# Mutations in an 83-residue minibinder against LptA

The target is the lipopolysaccharide export system protein LptA from unclassified Gammaproteobacteria.

Target sequence: MTRFVRALIWGLFAIAFPSTGANAPSPSPLPINIQADSATVSETLGKSEYFGNVVISQGDLKITAEQVTLLSDKKSLTSITALGESGEPARFERSASSARPGIIAEAKTIEYQVPLETLMLLGDALLQQGEDRYQGSRLSYNLQQGLFKVENDGTSADRINLIINPKP

Starting design, the first incumbent: DDLTLTIYNSADVQIFVNFFNEAQFITESFEREELKEILREKIKQFKEAAEELEKDPDASEELKSIVKFFYRLYKRLLKEAEN

Predicted starting complex, target first:
Amino acid sequence: MTRFVRALIWGLFAIAFPSTGANAPSPSPLPINIQADSATVSETLGKSEYFGNVVISQGDLKITAEQVTLLSDKKSLTSITALGESGEPARFERSASSARPGIIAEAKTIEYQVPLETLMLLGDALLQQGEDRYQGSRLSYNLQQGLFKVENDGTSADRINLIINPKP
Amino acid sequence: DDLTLTIYNSADVQIFVNFFNEAQFITESFEREELKEILREKIKQFKEAAEELEKDPDASEELKSIVKFFYRLYKRLLKEAEN
């Protein structure tokens, strides 16, 4: 990329705001950082797919997987679907904060519904919250409420009836 | 019928993500007349960039496609904001 083209790209990144005091007109959402080897993006459906050593982070959330699909509407991200590969599960992390403990989740497939803050772990699911670890064929967890539910897919008799409600 | 952009290397994925974050920031941070004004400026910027890239013998087809993608995206966003 020539120096001329590189300067042109950086000029496109700059946003011209009205007035000198409008650096942050309202609290805006944290940016999404994405690393991947390749991507496909639909112009009108609000869908993007990222392939190869995918790392996505936003604030205290981080997702790693072989393939990730993002669905969004015109305003915001609505869902994230992460697919692991054999020997490398999809992984979802939330860093601990003063209000909520950190979590680490792994599964063959992870689905995260952003507005609902609901995490679905599908296939060889593992959820770790603090020092507590939970395993099952399917797990669901609400990040806001800390609710935990184990679901069987009809092929496993494993049942985990322990519900942990971390109340800070 | 939906147009699909395909990106085949990590550097261009990063360029796309940076432009995407900017578009999302604009649509979530501004409303009505201020939003329309900013969208018009972004349309102008991306149109000019696409024209300059067509003249540049070193510009990749992939980079041209990314810039054109955001030109069309900003045009669509402006149309929706005007409704």

Every structure and every binding outcome below was computed from predicted interfaces; none has been measured in the laboratory.

## Aspartate in place of Ile7

This design puts aspartate in place of Ile7, in the middle of the binder's first strand. The modelled interaction gets much weaker, and the incumbent stands. In the incumbent, the backbone of Ile7 hydrogen-bonds with the backbone of the target's Ala39, and its side chain rests against the same residue. With aspartate there, the model no longer places the residue with confidence, so no replacement contact can be read. A likely reason is that a charged side chain is poorly suited to a spot where a nonpolar one sits against alanine.

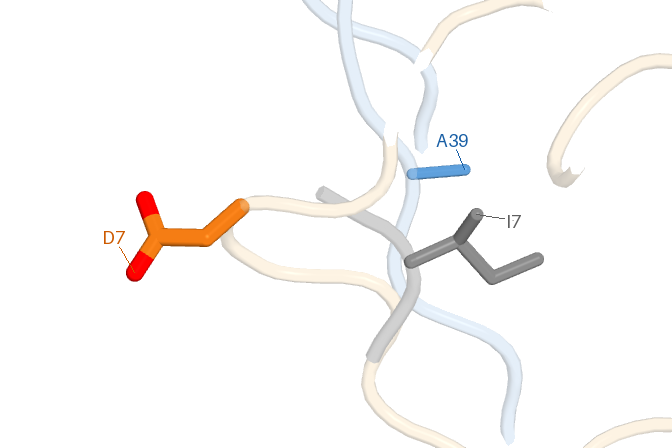
Close-up of aspartate in place of Ile7, laid onto the earlier design's pose, with the old side chain in gray, the new one in orange and the target's Ala39 in blue. Throughout, dashed lines are the polar contacts of just the one model drawn; some don't hold up in repeat predictions, and the text doesn't count them.

## Glycine in place of Val67

Here glycine stands in place of Val67, on the binder's third helix. Predicted affinity is essentially unchanged, and the incumbent is kept. Val67 only grazes the target's Ile9, and glycine, which has no side chain to offer, makes no steady contact at all. Elsewhere, the binder's Ala49 no longer packs against the target's Leu12. The flat result probably reflects how little Val67 was contributing at the interface.

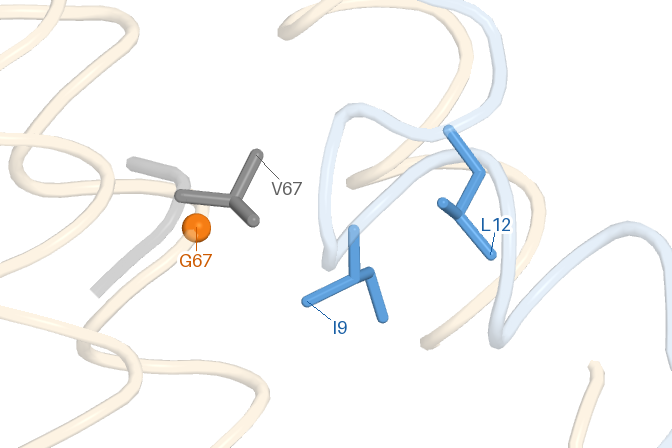
Close-up of glycine in place of Val67, with the target's Ile9 and Leu12 drawn.

## Glutamate in place of Thr4

The mutation is glutamate in place of Thr4, near the start of strand 1. Computed binding holds level, so the incumbent remains. Thr4 lies at the margin of the target's Thr40 and Val41, touching both only slightly. The longer glutamate packs against the target's Ser42 instead. Two contacts disappear elsewhere: Ala49 against Leu12, and the salt bridge between the binder's Arg72 and the target's Glu43. The new contact may simply be offset by those losses.

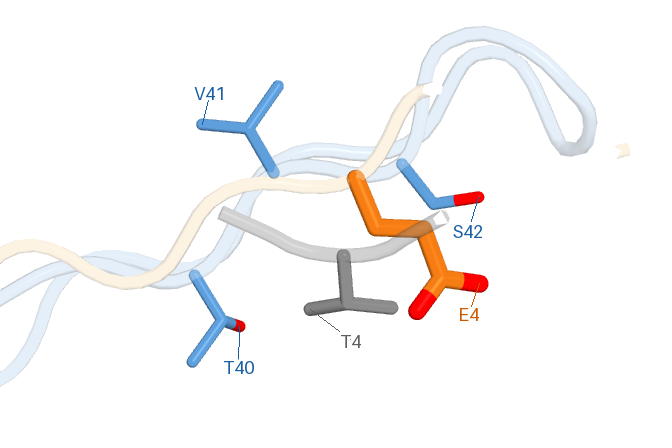
Close-up of glutamate in place of Thr4, with the target's Thr40, Val41 and Ser42 drawn.

## Valine in place of Phe69

This design carries valine in place of Phe69, on helix 3. It is predicted to leave the stability of the complex about where it was, and the incumbent stays. Phe69 packs against the target's Val41 and Glu43; the smaller valine keeps only the contact with Glu43. Around it, the binder's Leu5 gains packing on Val41, while Phe16 and Phe70 both reach the target's Leu45. Thr6 loses its contact with Thr40. Valine is still nonpolar, which may be why the loss of the ring is tolerated.

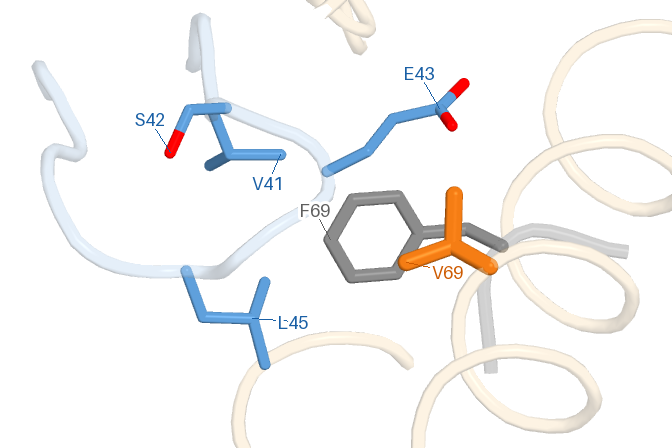
Close-up of valine in place of Phe69, with the target's Val41, Ser42, Glu43 and Leu45 drawn.

## Asparagine in place of Asp2, with leucine in place of Gln24

Two mutations arrive together: asparagine in place of Asp2, in the loop before strand 1, and leucine in place of Gln24, on helix 1. The pair is predicted to destabilize the complex, and the incumbent is retained. Asp2 hydrogen-bonds to the target's Ser42 and Thr44, including the backbone of Thr44. Gln24 lies close to Ile32, Lys75, Ser76 and Leu77 but makes only slight contact with them. Neither new residue is confidently placed. Both changes remove a feature that could matter, a negative charge at one position and a polar side chain at the other, and this design cannot say which loss counts.

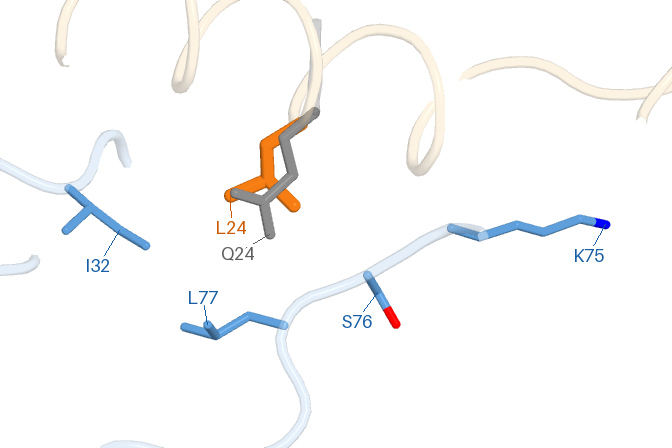
Close-up of leucine in place of Gln24, with the target's Ile32, Lys75, Ser76 and Leu77 drawn.

## Aspartate in place of Ile7, with phenylalanine in place of Asn18

Aspartate in place of Ile7 returns, now joined by phenylalanine in place of Asn18 on helix 1. Computed binding goes down sharply, and the incumbent is unchanged. Ile7 has the same role as before, bonded through its backbone to Ala39 and packed on it, while Asn18 packs against the target's Phe13. The model places neither replacement confidently. Since the aspartate alone already gives a large drop, it probably accounts for much of this one; what phenylalanine does at position 18 cannot be separated out.

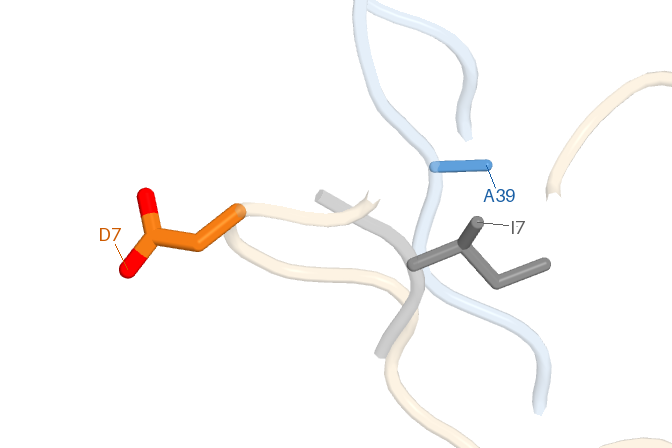
Close-up of aspartate in place of Ile7, laid onto the earlier design's pose, with the target's Ala39 drawn.

## Tyrosine in place of Phe25, with isoleucine in place of Arg76

This design combines tyrosine in place of Phe25, on helix 1, with isoleucine in place of Arg76, on helix 3. Predicted affinity is lower, and the incumbent holds its place. Phe25 packs on the target's Phe17 and Ser28. Arg76 makes only slight contact with Glu43 and Thr44. Neither new side chain has a confident position. Replacing arginine removes a positive charge close to the target's Glu43, which could plausibly hurt, but the two mutations are not separated here.

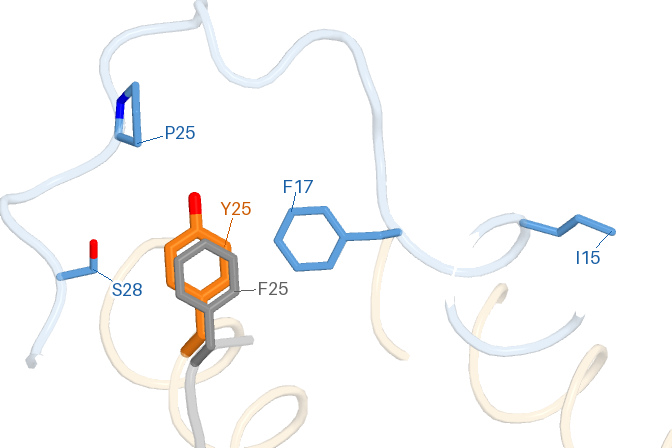
Close-up of tyrosine in place of Phe25, with the target's Ile15, Phe17, Pro25 and Ser28 drawn.

## Aspartate in place of Asn21

The mutation is aspartate in place of Asn21, on helix 1. The modelled interaction gets far weaker, leaving the incumbent as it was. Asn21 packs on the target's Pro31, and its side chain hydrogen-bonds to the backbone of Ile32. Aspartate is not confidently placed, so neither contact can be counted on. The two side chains are nearly the same size, which suggests that the added negative charge, rather than any change in shape, is what this site rejects.

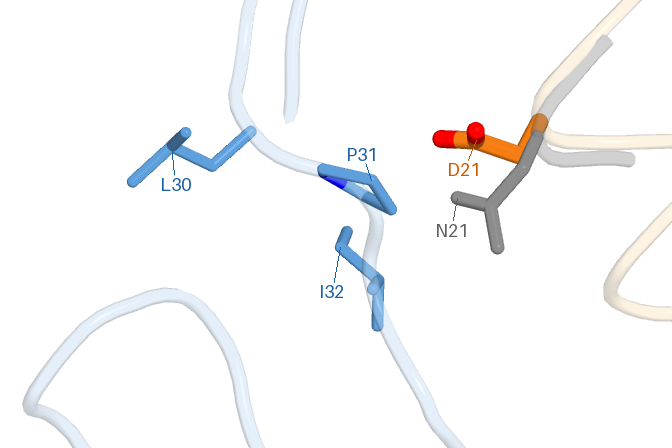
Close-up of aspartate in place of Asn21, with the target's Leu30, Pro31 and Ile32 drawn.

## Glutamine in place of Glu22

Glutamine takes the place of Glu22, the next residue along helix 1. Predicted affinity is higher, and this design becomes the incumbent. Glu22 is close to the target's Leu12, Phe13 and Ile15 but hardly engages them. The glutamine side chain hydrogen-bonds to the backbone of Leu12 and Phe13 and packs on Phe13 and Ile15. Nearby, Phe20 gains contacts with Ile32 and Leu45, and Phe69 gains one with Leu45, while Ile7 loses its packing on Ala39. An uncharged amide probably suits this mix of backbone and nonpolar side chains better than a carboxylate does.

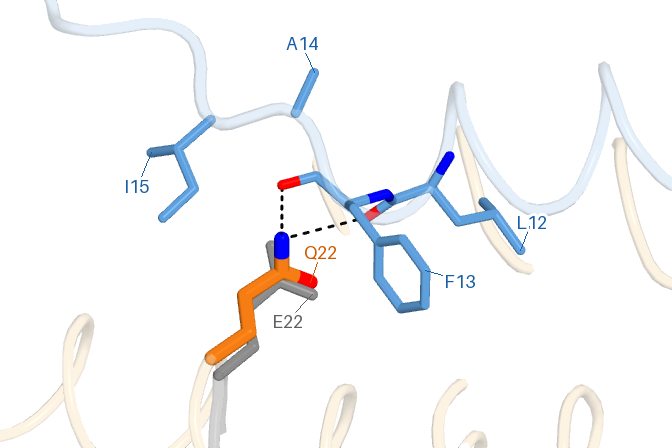
Close-up of glutamine in place of Glu22, with the target's Leu12, Phe13, Ala14 and Ile15 drawn.

## Proline in place of Ser10, with tyrosine in place of Phe16

Two helix 1 mutations are made together on the glutamine-bearing incumbent: proline in place of Ser10 and tyrosine in place of Phe16. The pair is predicted to stabilize the complex, and the design carrying both is the new incumbent. Ser10 only skims the target's Ala36 and Asp37, whereas proline packs on Asp37. Tyr16 keeps the packing on Val41 that Phe16 had. Thr4 gains contact with Ser42 and Leu73 with Glu43, but Phe20 loses Leu45, and Phe69 loses both Glu43 and Leu45. Proline's new contact may help, though the gain belongs to the pair and cannot be assigned to either member.

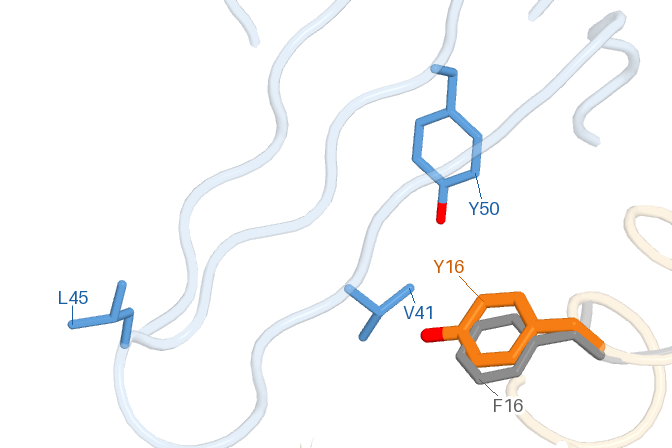
Close-up of tyrosine in place of Phe16, with the target's Val41, Leu45 and Tyr50 drawn.

## Asparagine in place of Phe69

Position 69 on helix 3 changes again, this time to asparagine in place of Phe69. Computed binding falls a long way, and the incumbent stays. Phe69 now packs on the target's Val41; asparagine gives that up and makes only a slight contact with Glu43. Arg72 gains a salt bridge with Glu43, but Asp2 loses its hydrogen bond to Thr44, Thr4 its packing on Ser42, and Leu73 its packing on Glu43. Valine was tolerated here in the earlier background, so polarity, more than the loss of the ring, is the likelier problem.

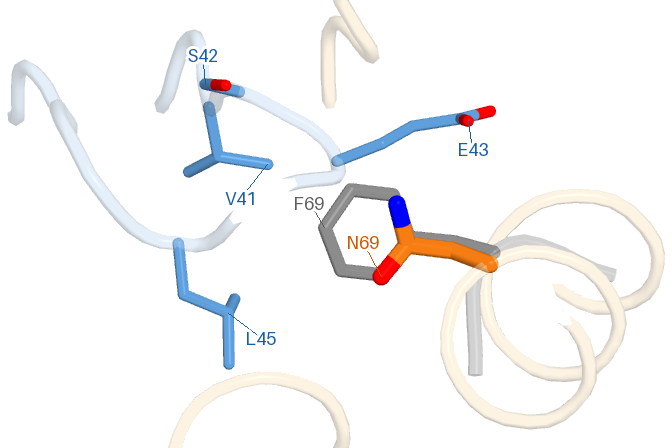
Close-up of asparagine in place of Phe69, with the target's Val41, Ser42, Glu43 and Leu45 drawn.

## Tyrosine in place of Leu5

This design has tyrosine in place of Leu5, on strand 1. It is predicted to destabilize the complex severely, and the incumbent is kept. The backbone hydrogen bond between position 5 and the target's Val41 survives, and tyrosine even adds packing on Val41. Asp2 gains a hydrogen bond to the backbone of Thr44, and Thr6 gains one to Thr40. Leu53 picks up Ile9 as Leu63 lets it go, Leu73 loses Glu43, and Glu80 loses its salt bridge with Lys75. These mixed changes do not explain so large a drop.

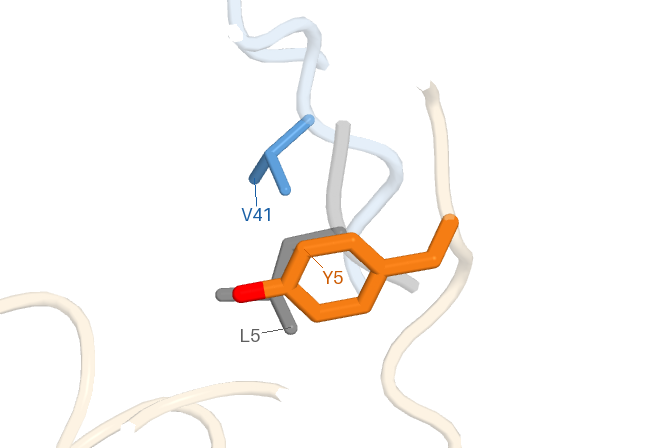
Close-up of tyrosine in place of Leu5, with the target's Val41 drawn.

## Tyrosine in place of Phe25

Tyrosine in place of Phe25, on helix 1, now appears without a partner. The modelled interaction is neither stronger nor weaker to any clear degree, and the incumbent remains. Phe25 packs on the target's Phe17 and Ser28; tyrosine packs on Ile15 and Ser28. Gln22 gains a hydrogen bond to the backbone of Ala14, while Glu80 loses its salt bridge with Lys75. Both side chains are aromatic, which may be why they are interchangeable here. The result hints that isoleucine at position 76 was the costlier half of the earlier pair, although the background has since changed.

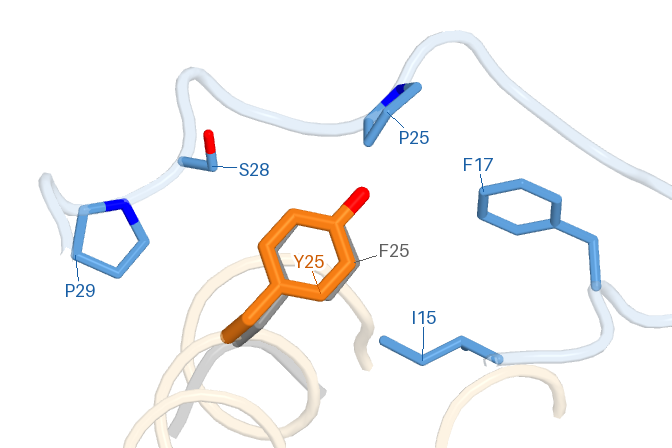
Close-up of tyrosine in place of Phe25, with the target's Ile15, Phe17, Ser28, Pro25 and Pro29 drawn.

## Arginine in place of Thr27

Arginine goes in place of Thr27, towards the end of helix 1. Computed binding goes up, and this design takes over as the incumbent. Thr27 has no steady contact with the target, whereas the arginine side chain hydrogen-bonds to the backbone of Lys74. Elsewhere, Asp56 gains packing on Met1 and a hydrogen bond to the backbone of Thr2. Leu53 gains Ile9 while Leu63 loses it, and Glu80 loses its salt bridge with Lys75. The longer, polar side chain probably helps by reaching a backbone that threonine does not.

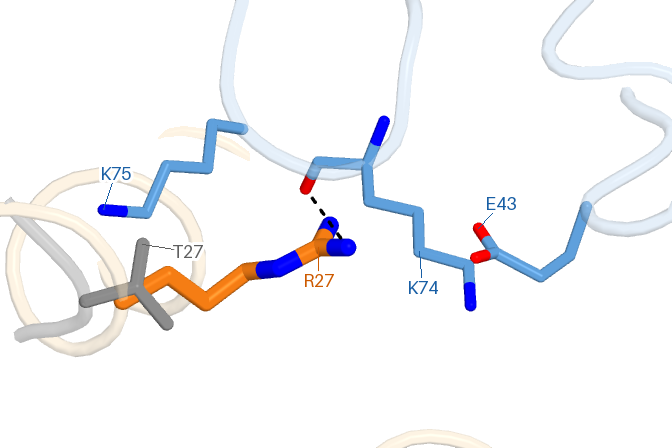
Close-up of arginine in place of Thr27, with the target's Glu43, Lys74 and Lys75 drawn.

## Leucine in place of Ala49

The mutation is leucine in place of Ala49, on helix 2. Predicted affinity barely moves, and the incumbent stands. Ala49 packs on the target's Leu12; the larger leucine covers Leu8, Ile9 and Leu12. Gln45 also gains Leu12, and Leu63 gains Ile9. Against this, Gln22 loses its hydrogen bond to the backbone of Phe13 and its packing on Ile15, and Phe25 loses Ile15 too. The extra nonpolar contact may be cancelled by what is lost on helix 1.

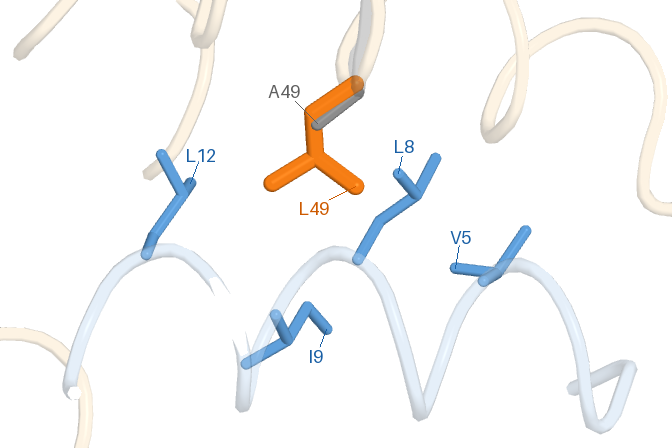
Close-up of leucine in place of Ala49, with the target's Val5, Leu8, Ile9 and Leu12 drawn.

## Isoleucine in place of Lys36

This design places isoleucine in place of Lys36, on helix 2. Computed binding is about the same, so the incumbent is retained. Neither lysine nor isoleucine makes a steady contact with the target, and no other contact changes. With nothing at the interface altered, a flat result is what one would expect.

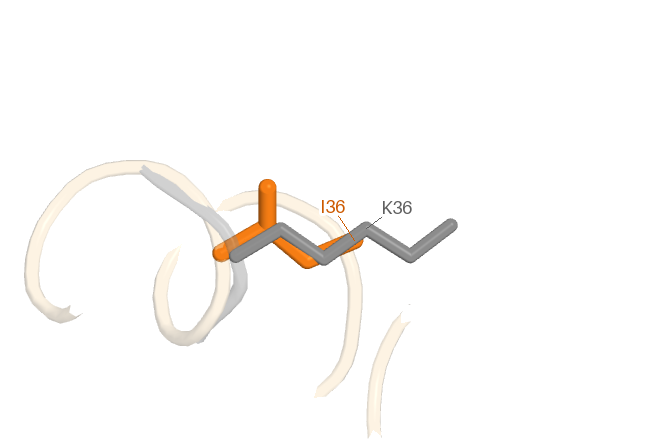
Close-up of isoleucine in place of Lys36, where no target residue is close enough to be drawn.

## Methionine in place of Asn18

Methionine stands in place of Asn18, on helix 1. The modelled interaction keeps its strength, and the incumbent is not replaced. Both side chains pack on the target's Phe13. Phe19 gains Ile9, Gln22 gains packing on Phe13, and Leu53 exchanges Ile9 for Leu8; Glu52 loses Leu8, and Asp56 loses its hydrogen bond to the backbone of Thr2. Keeping the contact with Phe13 probably matters more here than whether the side chain is polar.

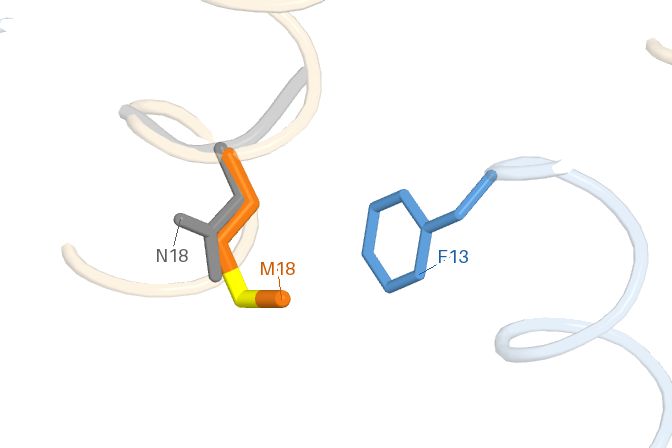
Close-up of methionine in place of Asn18, with the target's Phe13 drawn.

## The best design

The best design is the one that introduced Arg27. It also carries Pro10, Tyr16 and Gln22, and its predicted binding is far better than that of the starting design.

Best design sequence: DDLTLTIYNPADVQIYVNFFNQAQFIRESFEREELKEILREKIKQFKEAAEELEKDPDASEELKSIVKFFYRLYKRLLKEAEN

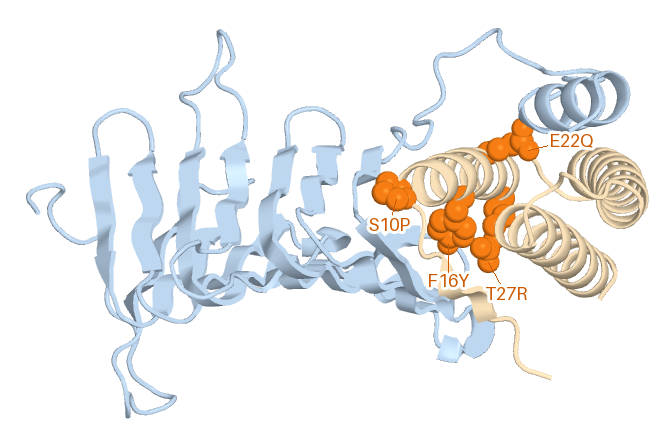
The whole final complex, with the target in pale blue, the binder in pale orange and the side chains that differ from the start as orange spheres.

## What this target wants from a binder

The predictions favor a first strand that stays nonpolar where it pairs with the target. Leu5 and Ile7 hydrogen-bond through their backbones with Val41 and Ala39. Aspartate at position 7 is costly on its own, and tyrosine at position 5 is costly even with its backbone bond intact, so a preserved contact is no guarantee. Position 4, at the strand's margin, is more forgiving.

Helix 1 does much of the polar work, and there the predictions favor uncharged amides facing the target's backbone. Asn21 serves Ile32, where aspartate is strongly disfavored; Gln22 serves Leu12, Phe13 and Ala14, and is preferred to glutamate. Arg27 adds a reach to the backbone of Lys74. Position 25 accepts either aromatic ring tested, and position 18 accepts asparagine or methionine against Phe13. Proline at 10 and tyrosine at 16 are favored together, with their separate shares unknown.

On helix 3, position 69 calls for a nonpolar side chain near Val41: phenylalanine and valine score alike, while asparagine is much worse, though the two replacements were tested in different backgrounds. On helix 2, alanine and leucine do equally well at position 49, against Leu12. Positions 36 and 67 carry little of the interface and leave room for change.

What to avoid, on these predictions, is a negative charge at positions 7 or 21, a polar side chain at 69 and a bulky ring at 5. Asp2, Gln24 and Arg76 are best left alone until each is tested singly, because their replacements were modelled only in losing pairs.